# Tuning a minibinder against a PadR family regulator

The surface this binder covers is built around the starts of two helices, with exposed backbone, tyrosine side chains and a neighbouring lysine-rich loop. It belongs to a DNA-binding PadR family transcriptional regulator from Bacillota.

Target sequence: MARKEFETLTPQMFYILLSLYQPRHGYEIMQEVATITNNEIQIGAGTLYTLLPRFEKEGYIELEDISKQKKTYVITKKGKEKLLLEKERMLQQIRLLEDVSHEI

Starting minibinder, 80 residues: MKITTWELLDKIGQIGVDQLKNRPGYSFEDFKIDFIKLMKKYGLTDLSPEFLKYLFDIIENMFESFKLAHDEGDEYSDPQ

The two are predicted to dock like this:
Amino acid sequence: MARKEFETLTPQMFYILLSLYQPRHGYEIMQEVATITNNEIQIGAGTLYTLLPRFEKEGYIELEDISKQKKTYVITKKGKEKLLLEKERMLQQIRLLEDVSHEI
Amino acid sequence: MKITTWELLDKIGQIGVDQLKNRPGYSFEDFKIDFIKLMKKYGLTDLSPEFLKYLFDIIENMFESFKLAHDEGDEYSDPQ
Repeated sequence: MARKEFETLTPQMFYILLSLYQPRHGYEIMQEVATITNNEIQIGAGTLYTLLPRFEKEGYIELEDISKQKKTYVITKKGKEKLLLEKERMLQQIRLLEDVSHEI
Repeated sequence: MKITTWELLDKIGQIGVDQLKNRPGYSFEDFKIDFIKLMKKYGLTDLSPEFLKYLFDIIENMFESFKLAHDEGDEYSDPQ
């Protein structure tokens, strides 16, 4: 079970992890995030390549294919659990917003 | 002249993508040279050997991914 002691996810972190439900190398991650957000979020290489080692260290992603041709990443069980915790956090934010805007 | 790690890596990433589009035979050695020039531009000459290795491992991974995407047709839309 994922714990809440880890930091919340920024939108970029959320979509990077979401894109890795299928194995992808770095540039494919950038392309997938742009595609699924209709270009509203475009992950820069600096953001991506700074976050990938951190996600790996935290155990959210792992290398699937480290052959000499490419590095391919995929989300782990722990990474999926982190996404589900973030989903709960976002649902709580939505509920709070609806309560305030309907009561005012 | 101050720059964050992610800004530095964004800049070299943009350079790599552009050079792969525009210069046949652009290699990882060329990419490393461009990265060194970029680091010198921002005064990044006192980095620890461990951090330098970290950065160069990152840009190698970055270039390999860009090159693979370019060669295999996972391309940006660009004029030819």

All structures and binding outcomes here are computational estimates, and none has been measured. Each variant is made from, and compared with, the best design so far, called the incumbent. Edits always refer to the binder.

## p.Leu9Phe and p.Tyr76Gln

Q: Is the effect of p.Leu9Phe with p.Tyr76Gln on affinity positive, negative, or null?

A: Negative, by prediction, so the starting design stays. Binder Leu9, in helix 1, rests on target Gly46, while binder loop residue Tyr76 has no stable contact. The variant cannot be placed reliably on the target. A phenyl ring may crowd the target backbone, but the two edits' effects cannot be separated.

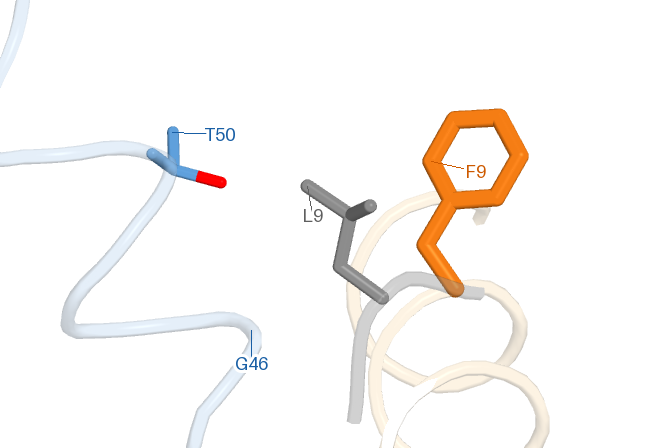
The p.Leu9Phe edit, overlaid on the earlier pose, with the old side chain gray, the new one orange, and target Gly46 and Thr50 blue. Throughout, dashed lines are the polar contacts of just the one model drawn; the text goes by what most predictions agree on, which may be fewer bonds.

## p.Glu64Tyr

Q: Which direction does binding move with p.Glu64Tyr?

A: Sharply upward in the prediction, making this the incumbent. Glu64, in binder helix 3, has no lasting partner, whereas tyrosine lies against target Gln69. The broad ring probably buries surface that glutamate leaves open. Other contacts shift too: binder Phe66 gains target Met30, for example, and binder Met62 loses target Ala45.

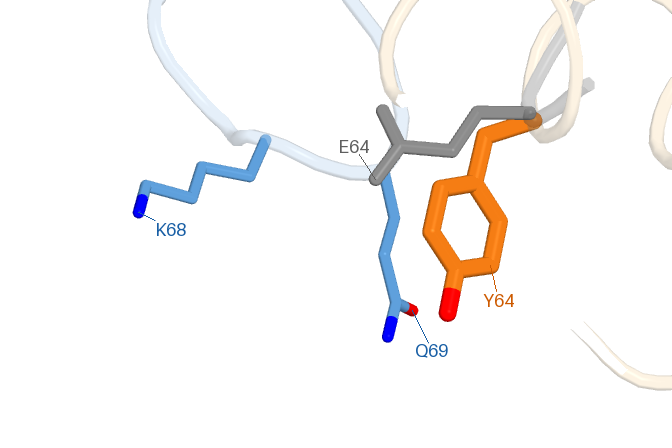
The p.Glu64Tyr edit beside target Lys68 and Gln69.

## p.Leu68Ala

Q: How would you describe the impact of p.Leu68Ala on binding?

A: Positive, according to the model, and the edit is kept. In helix 3, leucine touches target His25 and Lys70, while alanine reaches only Lys70. However, binder Tyr64 now also meets that lysine, and binder Asn61 gains a hydrogen bond to the target's Lys71 backbone. A smaller side chain may let the target loop settle closer.

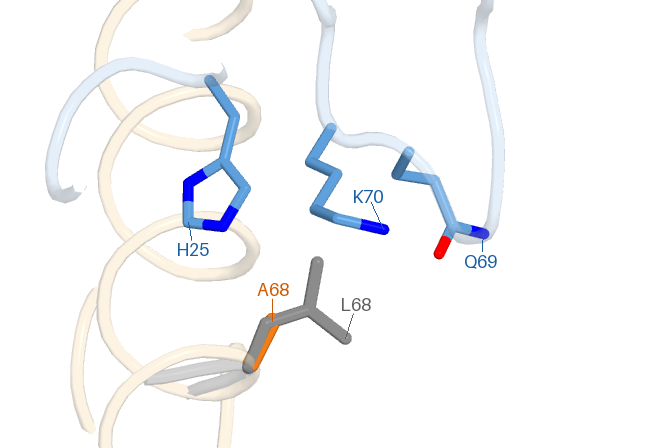
The p.Leu68Ala edit with target His25, Gln69 and Lys70.

## p.Tyr64Phe

Q: Would you expect p.Tyr64Phe to help this binder engage the target?

A: No, predicted engagement seems unaffected, and tyrosine stays. Both rings sit against target Gln69 and Lys70, suggesting that the ring matters more than its hydroxyl.

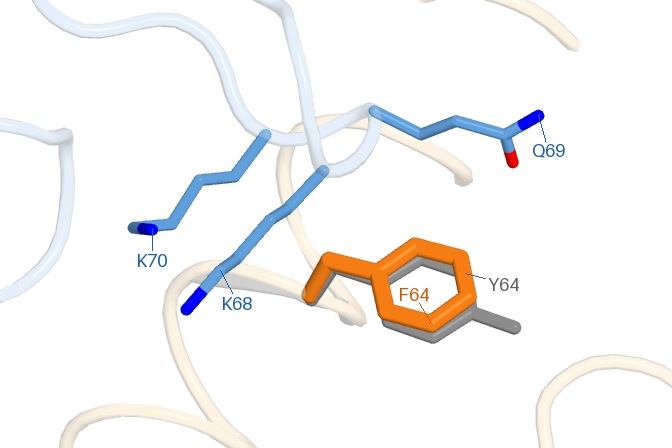
The p.Tyr64Phe edit with target Lys68, Gln69 and Lys70.

## p.Asp10Asn

Q: Is it true that p.Asp10Asn would leave binding unaffected?

A: No, computed binding drops steeply, so aspartate stays. From binder helix 1, Asp10 hydrogen-bonds to the backbone of target Ala45 and Gly46. Asparagine keeps those bonds but loses packing against Gly46, and binder Phe66 parts from target Tyr49. Ala45 and Gly46 begin a target helix, where exposed backbone NH groups favor a negative partner, so losing the charge is the likely cost.

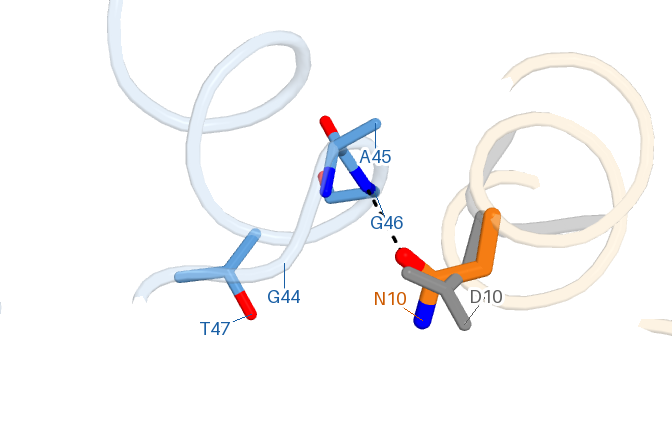
The p.Asp10Asn edit with target Gly44, Ala45, Gly46 and Thr47.

## p.Asn61Asp

Q: Is the p.Asn61Asp variant a stronger or weaker binder than the incumbent?

A: Much weaker, as predicted in this background, and it is set aside. Asn61, in binder helix 3, nestles against target Tyr49 and Lys71 and hydrogen-bonds to target Tyr73 and the Lys71 backbone. Aspartate has a similar shape but is charged and lacks the amide's hydrogen-bond donor. With no dependable bound structure for the variant, the cause remains uncertain.

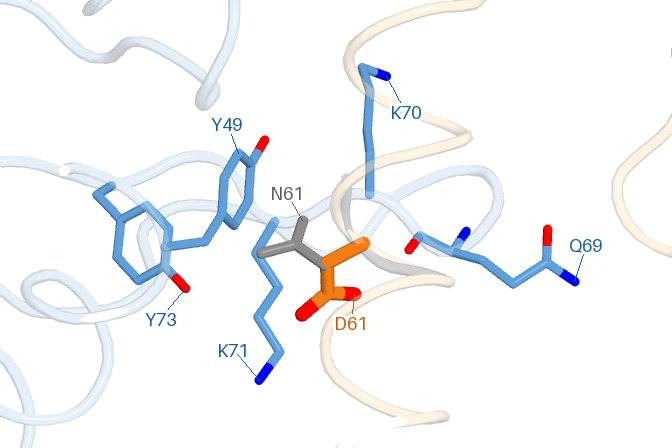
The p.Asn61Asp edit, overlaid on the earlier pose, near target Tyr49, Lys71 and Tyr73.

## p.Ser65Phe

Q: Is the effect of p.Ser65Phe on affinity positive, negative, or null?

A: Strongly negative in the model, so serine stays. Ser65, in binder helix 3, hydrogen-bonds to target His25 and the backbone of target Gly26 and Tyr27. The variant finds no convincing placement. A phenyl ring cannot make those bonds and is probably too large for the space.

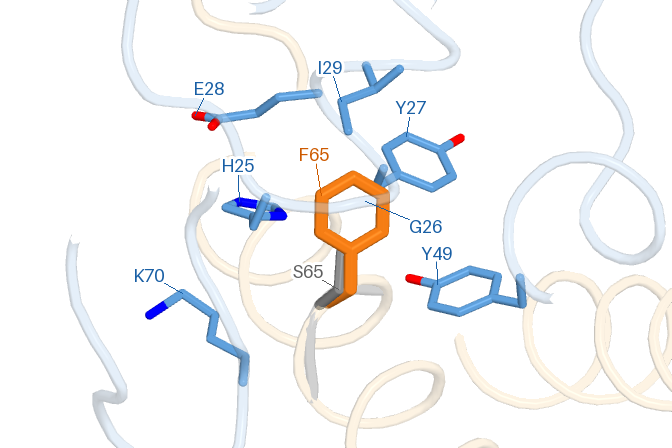
The p.Ser65Phe edit, overlaid on the earlier pose, near target His25, Gly26 and Tyr27.

## p.Met62Arg

Q: Which direction does binding move with p.Met62Arg?

A: Far downward, by prediction, and the incumbent holds. Met62, in binder helix 3, leans on target Tyr49. Arginine leaves the complex poorly defined, plausibly because it forces a long, charged group into a largely nonpolar spot.

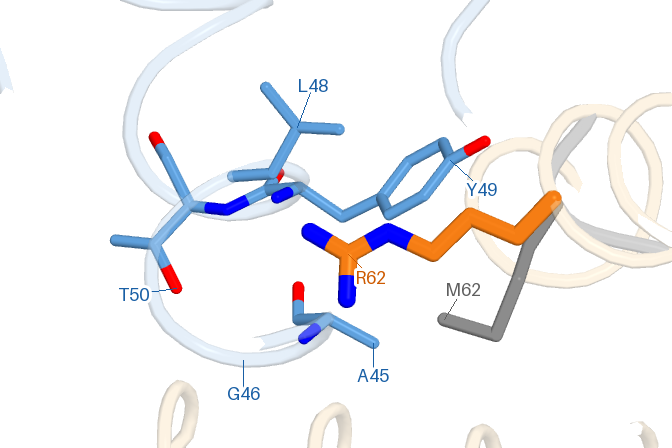
The p.Met62Arg edit, overlaid on the earlier pose, near target Ala45, Leu48 and Tyr49.

## p.Phe66Tyr

Q: How would you describe the impact of p.Phe66Tyr on binding?

A: Negative, the model suggests, so the edit is dropped. Phe66, in binder helix 3, spans target Tyr27, Met30 and Tyr49. Tyrosine keeps only the first two, and binder Leu9 and Asp10 also lose packing. The hydroxyl may be hard to accommodate in this hydrophobic patch.

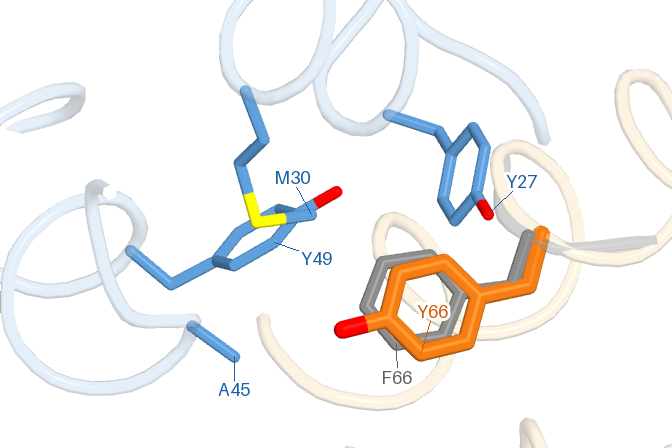
The p.Phe66Tyr edit among target Tyr27, Met30, Ala45 and Tyr49.

## p.Phe66Met

Q: Would you expect p.Phe66Met to help this binder engage the target?

A: No, it is predicted to hinder engagement badly, and phenylalanine stays. There is no trustworthy bound arrangement to inspect. Methionine is hydrophobic too, but its flexible chain probably cannot replace a flat ring against target Tyr27, Met30 and Tyr49.

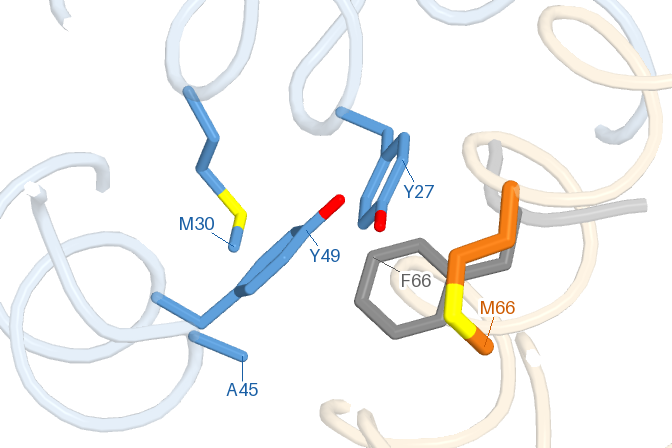
The p.Phe66Met edit among target Tyr27, Met30, Ala45 and Tyr49.

## p.Trp6Ile and p.Asp78Leu

Q: Is it true that p.Trp6Ile with p.Asp78Leu would leave binding unaffected?

A: No, predicted binding rises, and both edits are carried forward. In binder helix 1, Trp6 covers target Gly46 and Thr47 and hydrogen-bonds to the latter, while isoleucine keeps only Gly46. In the binder's C-terminal loop, leucine replaces an unengaged aspartate and reaches target Met30. That hydrophobic pairing could help, though neither edit is tested alone.

Nearby, binder Tyr76 comes to rest on target Tyr27, and binder Tyr64 and Ser65 gain hydrogen bonds to target Gln69 and Tyr49, respectively. Binder Leu9 and Asp10 lose some packing, and binder Asn61 gives up its bond to the target backbone.

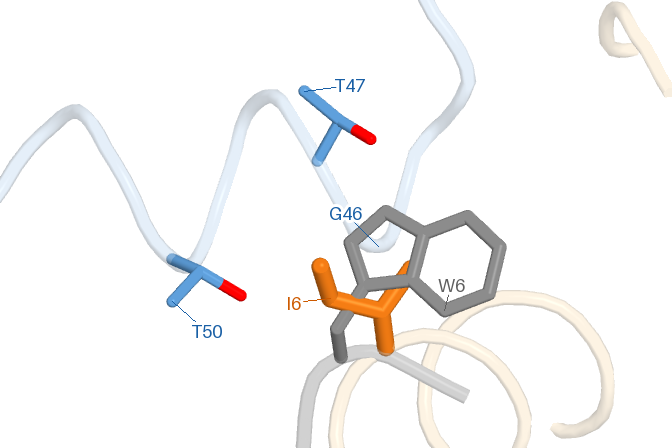
The p.Trp6Ile edit with target Gly46, Thr47 and Thr50.

## p.Ile58Thr

Q: Is the p.Ile58Thr variant a stronger or weaker binder than the incumbent?

A: Neither: it is modelled as about on par, and isoleucine stays. Both side chains meet target Tyr49 from binder helix 3, with a few contacts rearranged elsewhere. Threonine's similar branched shape may be enough here.

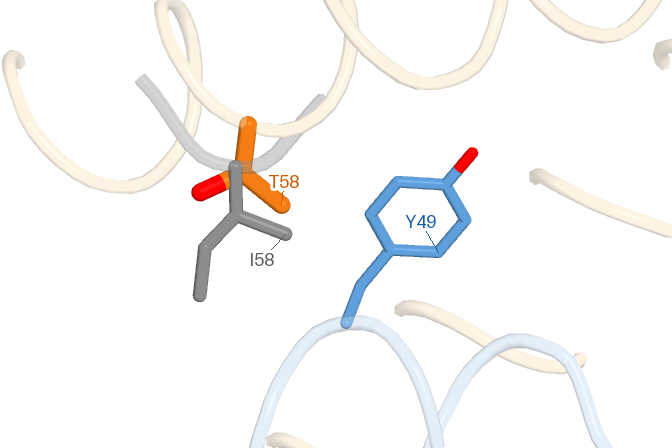
The p.Ile58Thr edit beside target Tyr49.

## p.Tyr54Lys and p.Met62Leu

Q: Is the effect of p.Tyr54Lys with p.Met62Leu on affinity positive, negative, or null?

A: Negative, as computed, so neither helix 3 edit is kept. Binder Tyr54 only grazes target Thr50, and lysine finds no regular partner. Leucine at 62 touches target Tyr49 as methionine does, and binder Leu9 gains contact with target Gly46. These contacts neither explain the decline nor single out an edit.

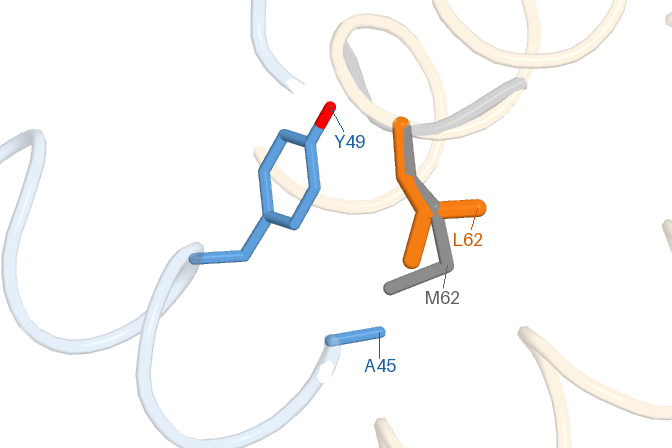
The p.Met62Leu edit with target Ala45 and Tyr49.

## p.Asn61Asp in a new background

Q: Which direction does binding move with p.Asn61Asp, now that the binder carries Ile6 and Leu78?

A: Nowhere; the prediction stays about flat, and asparagine remains. Aspartate preserves the packing against target Tyr49 and Lys71 and the hydrogen bond to target Tyr73, though binder Ser65 loses its bond to Tyr49. This incumbent already lacks the bond to the target's Lys71 backbone, but that alone need not explain the tolerance. The edit's effect evidently depends on the surrounding sequence.

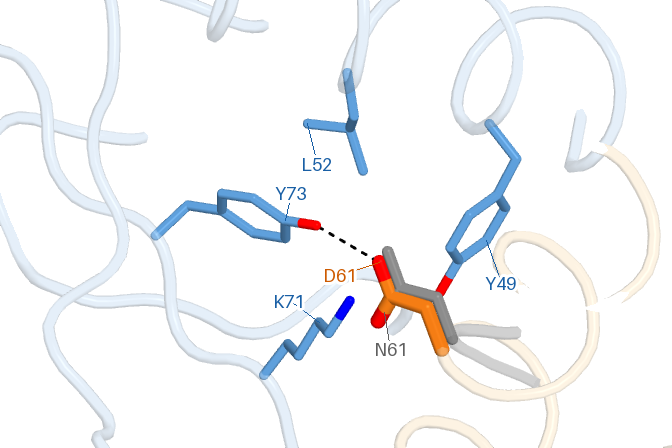
The p.Asn61Asp edit with target Tyr49, Leu52, Lys71 and Tyr73.

## p.Asn61Asp and p.Tyr76Leu

Q: How would you describe the impact of p.Asn61Asp with p.Tyr76Leu on binding?

A: Very negative in the prediction, and the pair is discarded. In the incumbent, Asn61 bonds to target Tyr73, while Tyr76 lies on target Tyr27 and hydrogen-bonds to it through the binder backbone. The variant's position on the target is too uncertain to show which contacts fail.

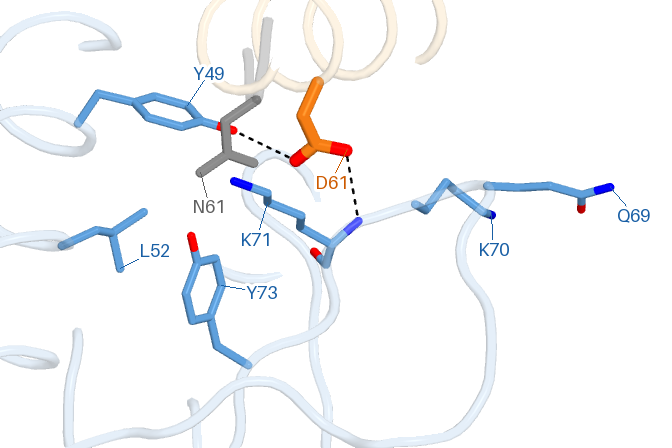
The p.Asn61Asp edit near target Tyr49, Gln69, Lys70, Lys71 and Tyr73.

## p.Tyr76Leu

Q: Would you expect p.Tyr76Leu alone to help this binder engage the target?

A: Yes, it is predicted to help, and this becomes the incumbent. Leucine still lies on target Tyr27. Its own backbone bond is lost, but binder Asp74 and the backbone of binder Ser77 now hydrogen-bond to that tyrosine, perhaps because the smaller side chain lets the loop resettle. Binder Tyr64 loses its bond to target Gln69. The previous variant differs only by Asp61, which marks that residue as costly in this background.

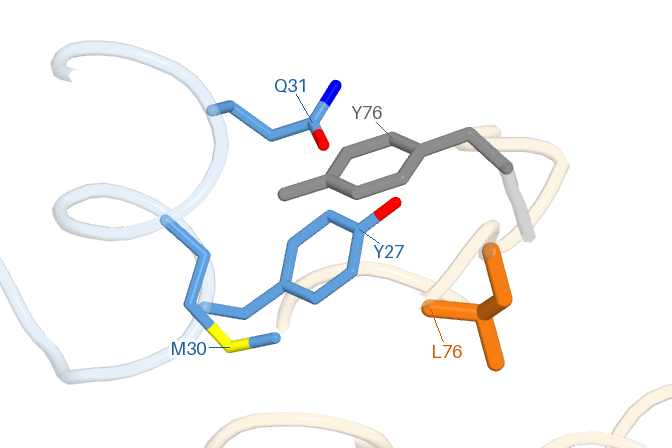
The p.Tyr76Leu edit with target Tyr27, Met30 and Gln31.

## p.Asn61Asp and p.Pro79Tyr

Q: Is it true that p.Asn61Asp with p.Pro79Tyr would leave binding unaffected?

A: Yes, predicted binding is essentially unchanged, and the incumbent stays. Aspartate keeps asparagine's contacts. In the binder loop, Pro79 touches target Gln42 and Ile43, whereas tyrosine meets target Ala34 and Gln42 and hydrogen-bonds to target Gln31. Binder Tyr54 and Ile58 also reach target Pro53, while binder Phe66 loses target Tyr49. The same sequence with proline fares very poorly, so tyrosine appears to offset the aspartate's cost.

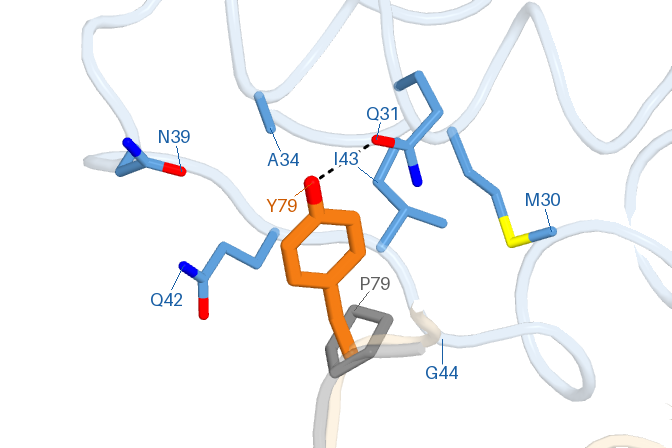
The p.Pro79Tyr edit with target Gln31, Ala34, Gln42 and Ile43.

## p.Leu76Met

Q: Is the p.Leu76Met variant a stronger or weaker binder than the incumbent?

A: Neither, with computed binding about level, so leucine stays. Both rest against target Tyr27, suggesting that either medium-sized nonpolar side chain suits this loop position.

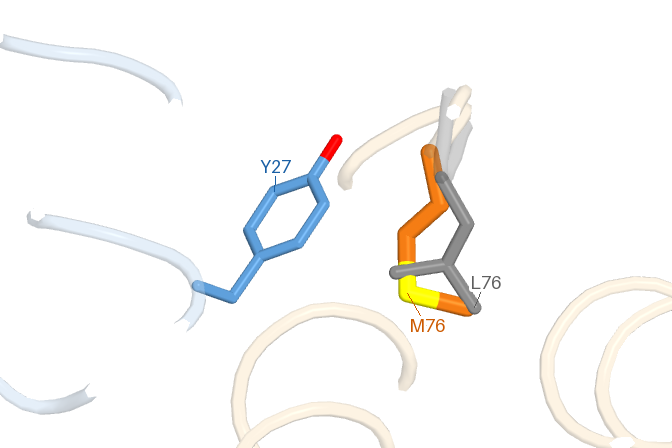
The p.Leu76Met edit beside target Tyr27.

## The resulting design

The best design carries p.Trp6Ile, p.Glu64Tyr, p.Leu68Ala, p.Tyr76Leu and p.Asp78Leu. Its predicted binding is far better than the start's, and its interface is modelled with confidence.

Final sequence: MKITTIELLDKIGQIGVDQLKNRPGYSFEDFKIDFIKLMKKYGLTDLSPEFLKYLFDIIENMFYSFKAAHDEGDELSLPQ

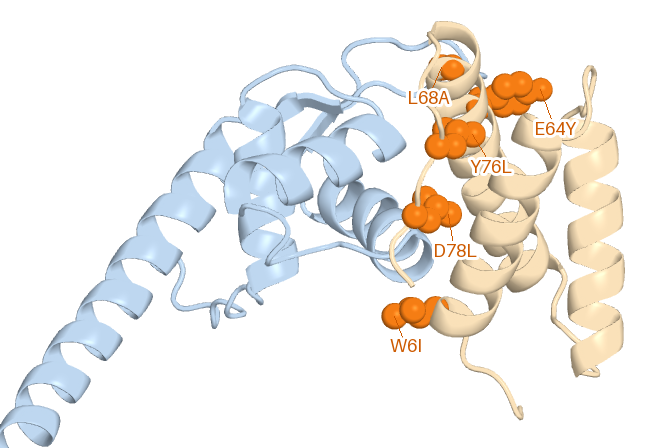
The whole final complex, with the target pale blue, the binder pale orange and side chains that differ from the start as orange spheres.

## What this target wants from a binder

The predictions favor compact polar side chains at the two target helix starts: negatively charged binder Asp10 against target Ala45 and Gly46, and binder Ser65 against target His25, Gly26 and Tyr27. Alongside these, they favor nonpolar packing, with binder Phe66 on target Tyr27 and Tyr49, and binder Met62 on Tyr49. Asparagine is the safer choice at binder position 61, facing target Tyr73.

Around that core, the favored binder has an aromatic ring at 64 for target Gln69, a small residue at 68 beside target Lys70, and leucine or methionine at 76 for target Tyr27. Binder Ile6 and Leu78 are supported as a pair, and position 58 accepts isoleucine or threonine.

The predictions argue against neutralizing binder position 10, putting a bulky ring at 65 or arginine at 62, and replacing Phe66 with tyrosine or methionine. They also counsel caution with aspartate at 61, which is tolerated in some backgrounds and very costly in others.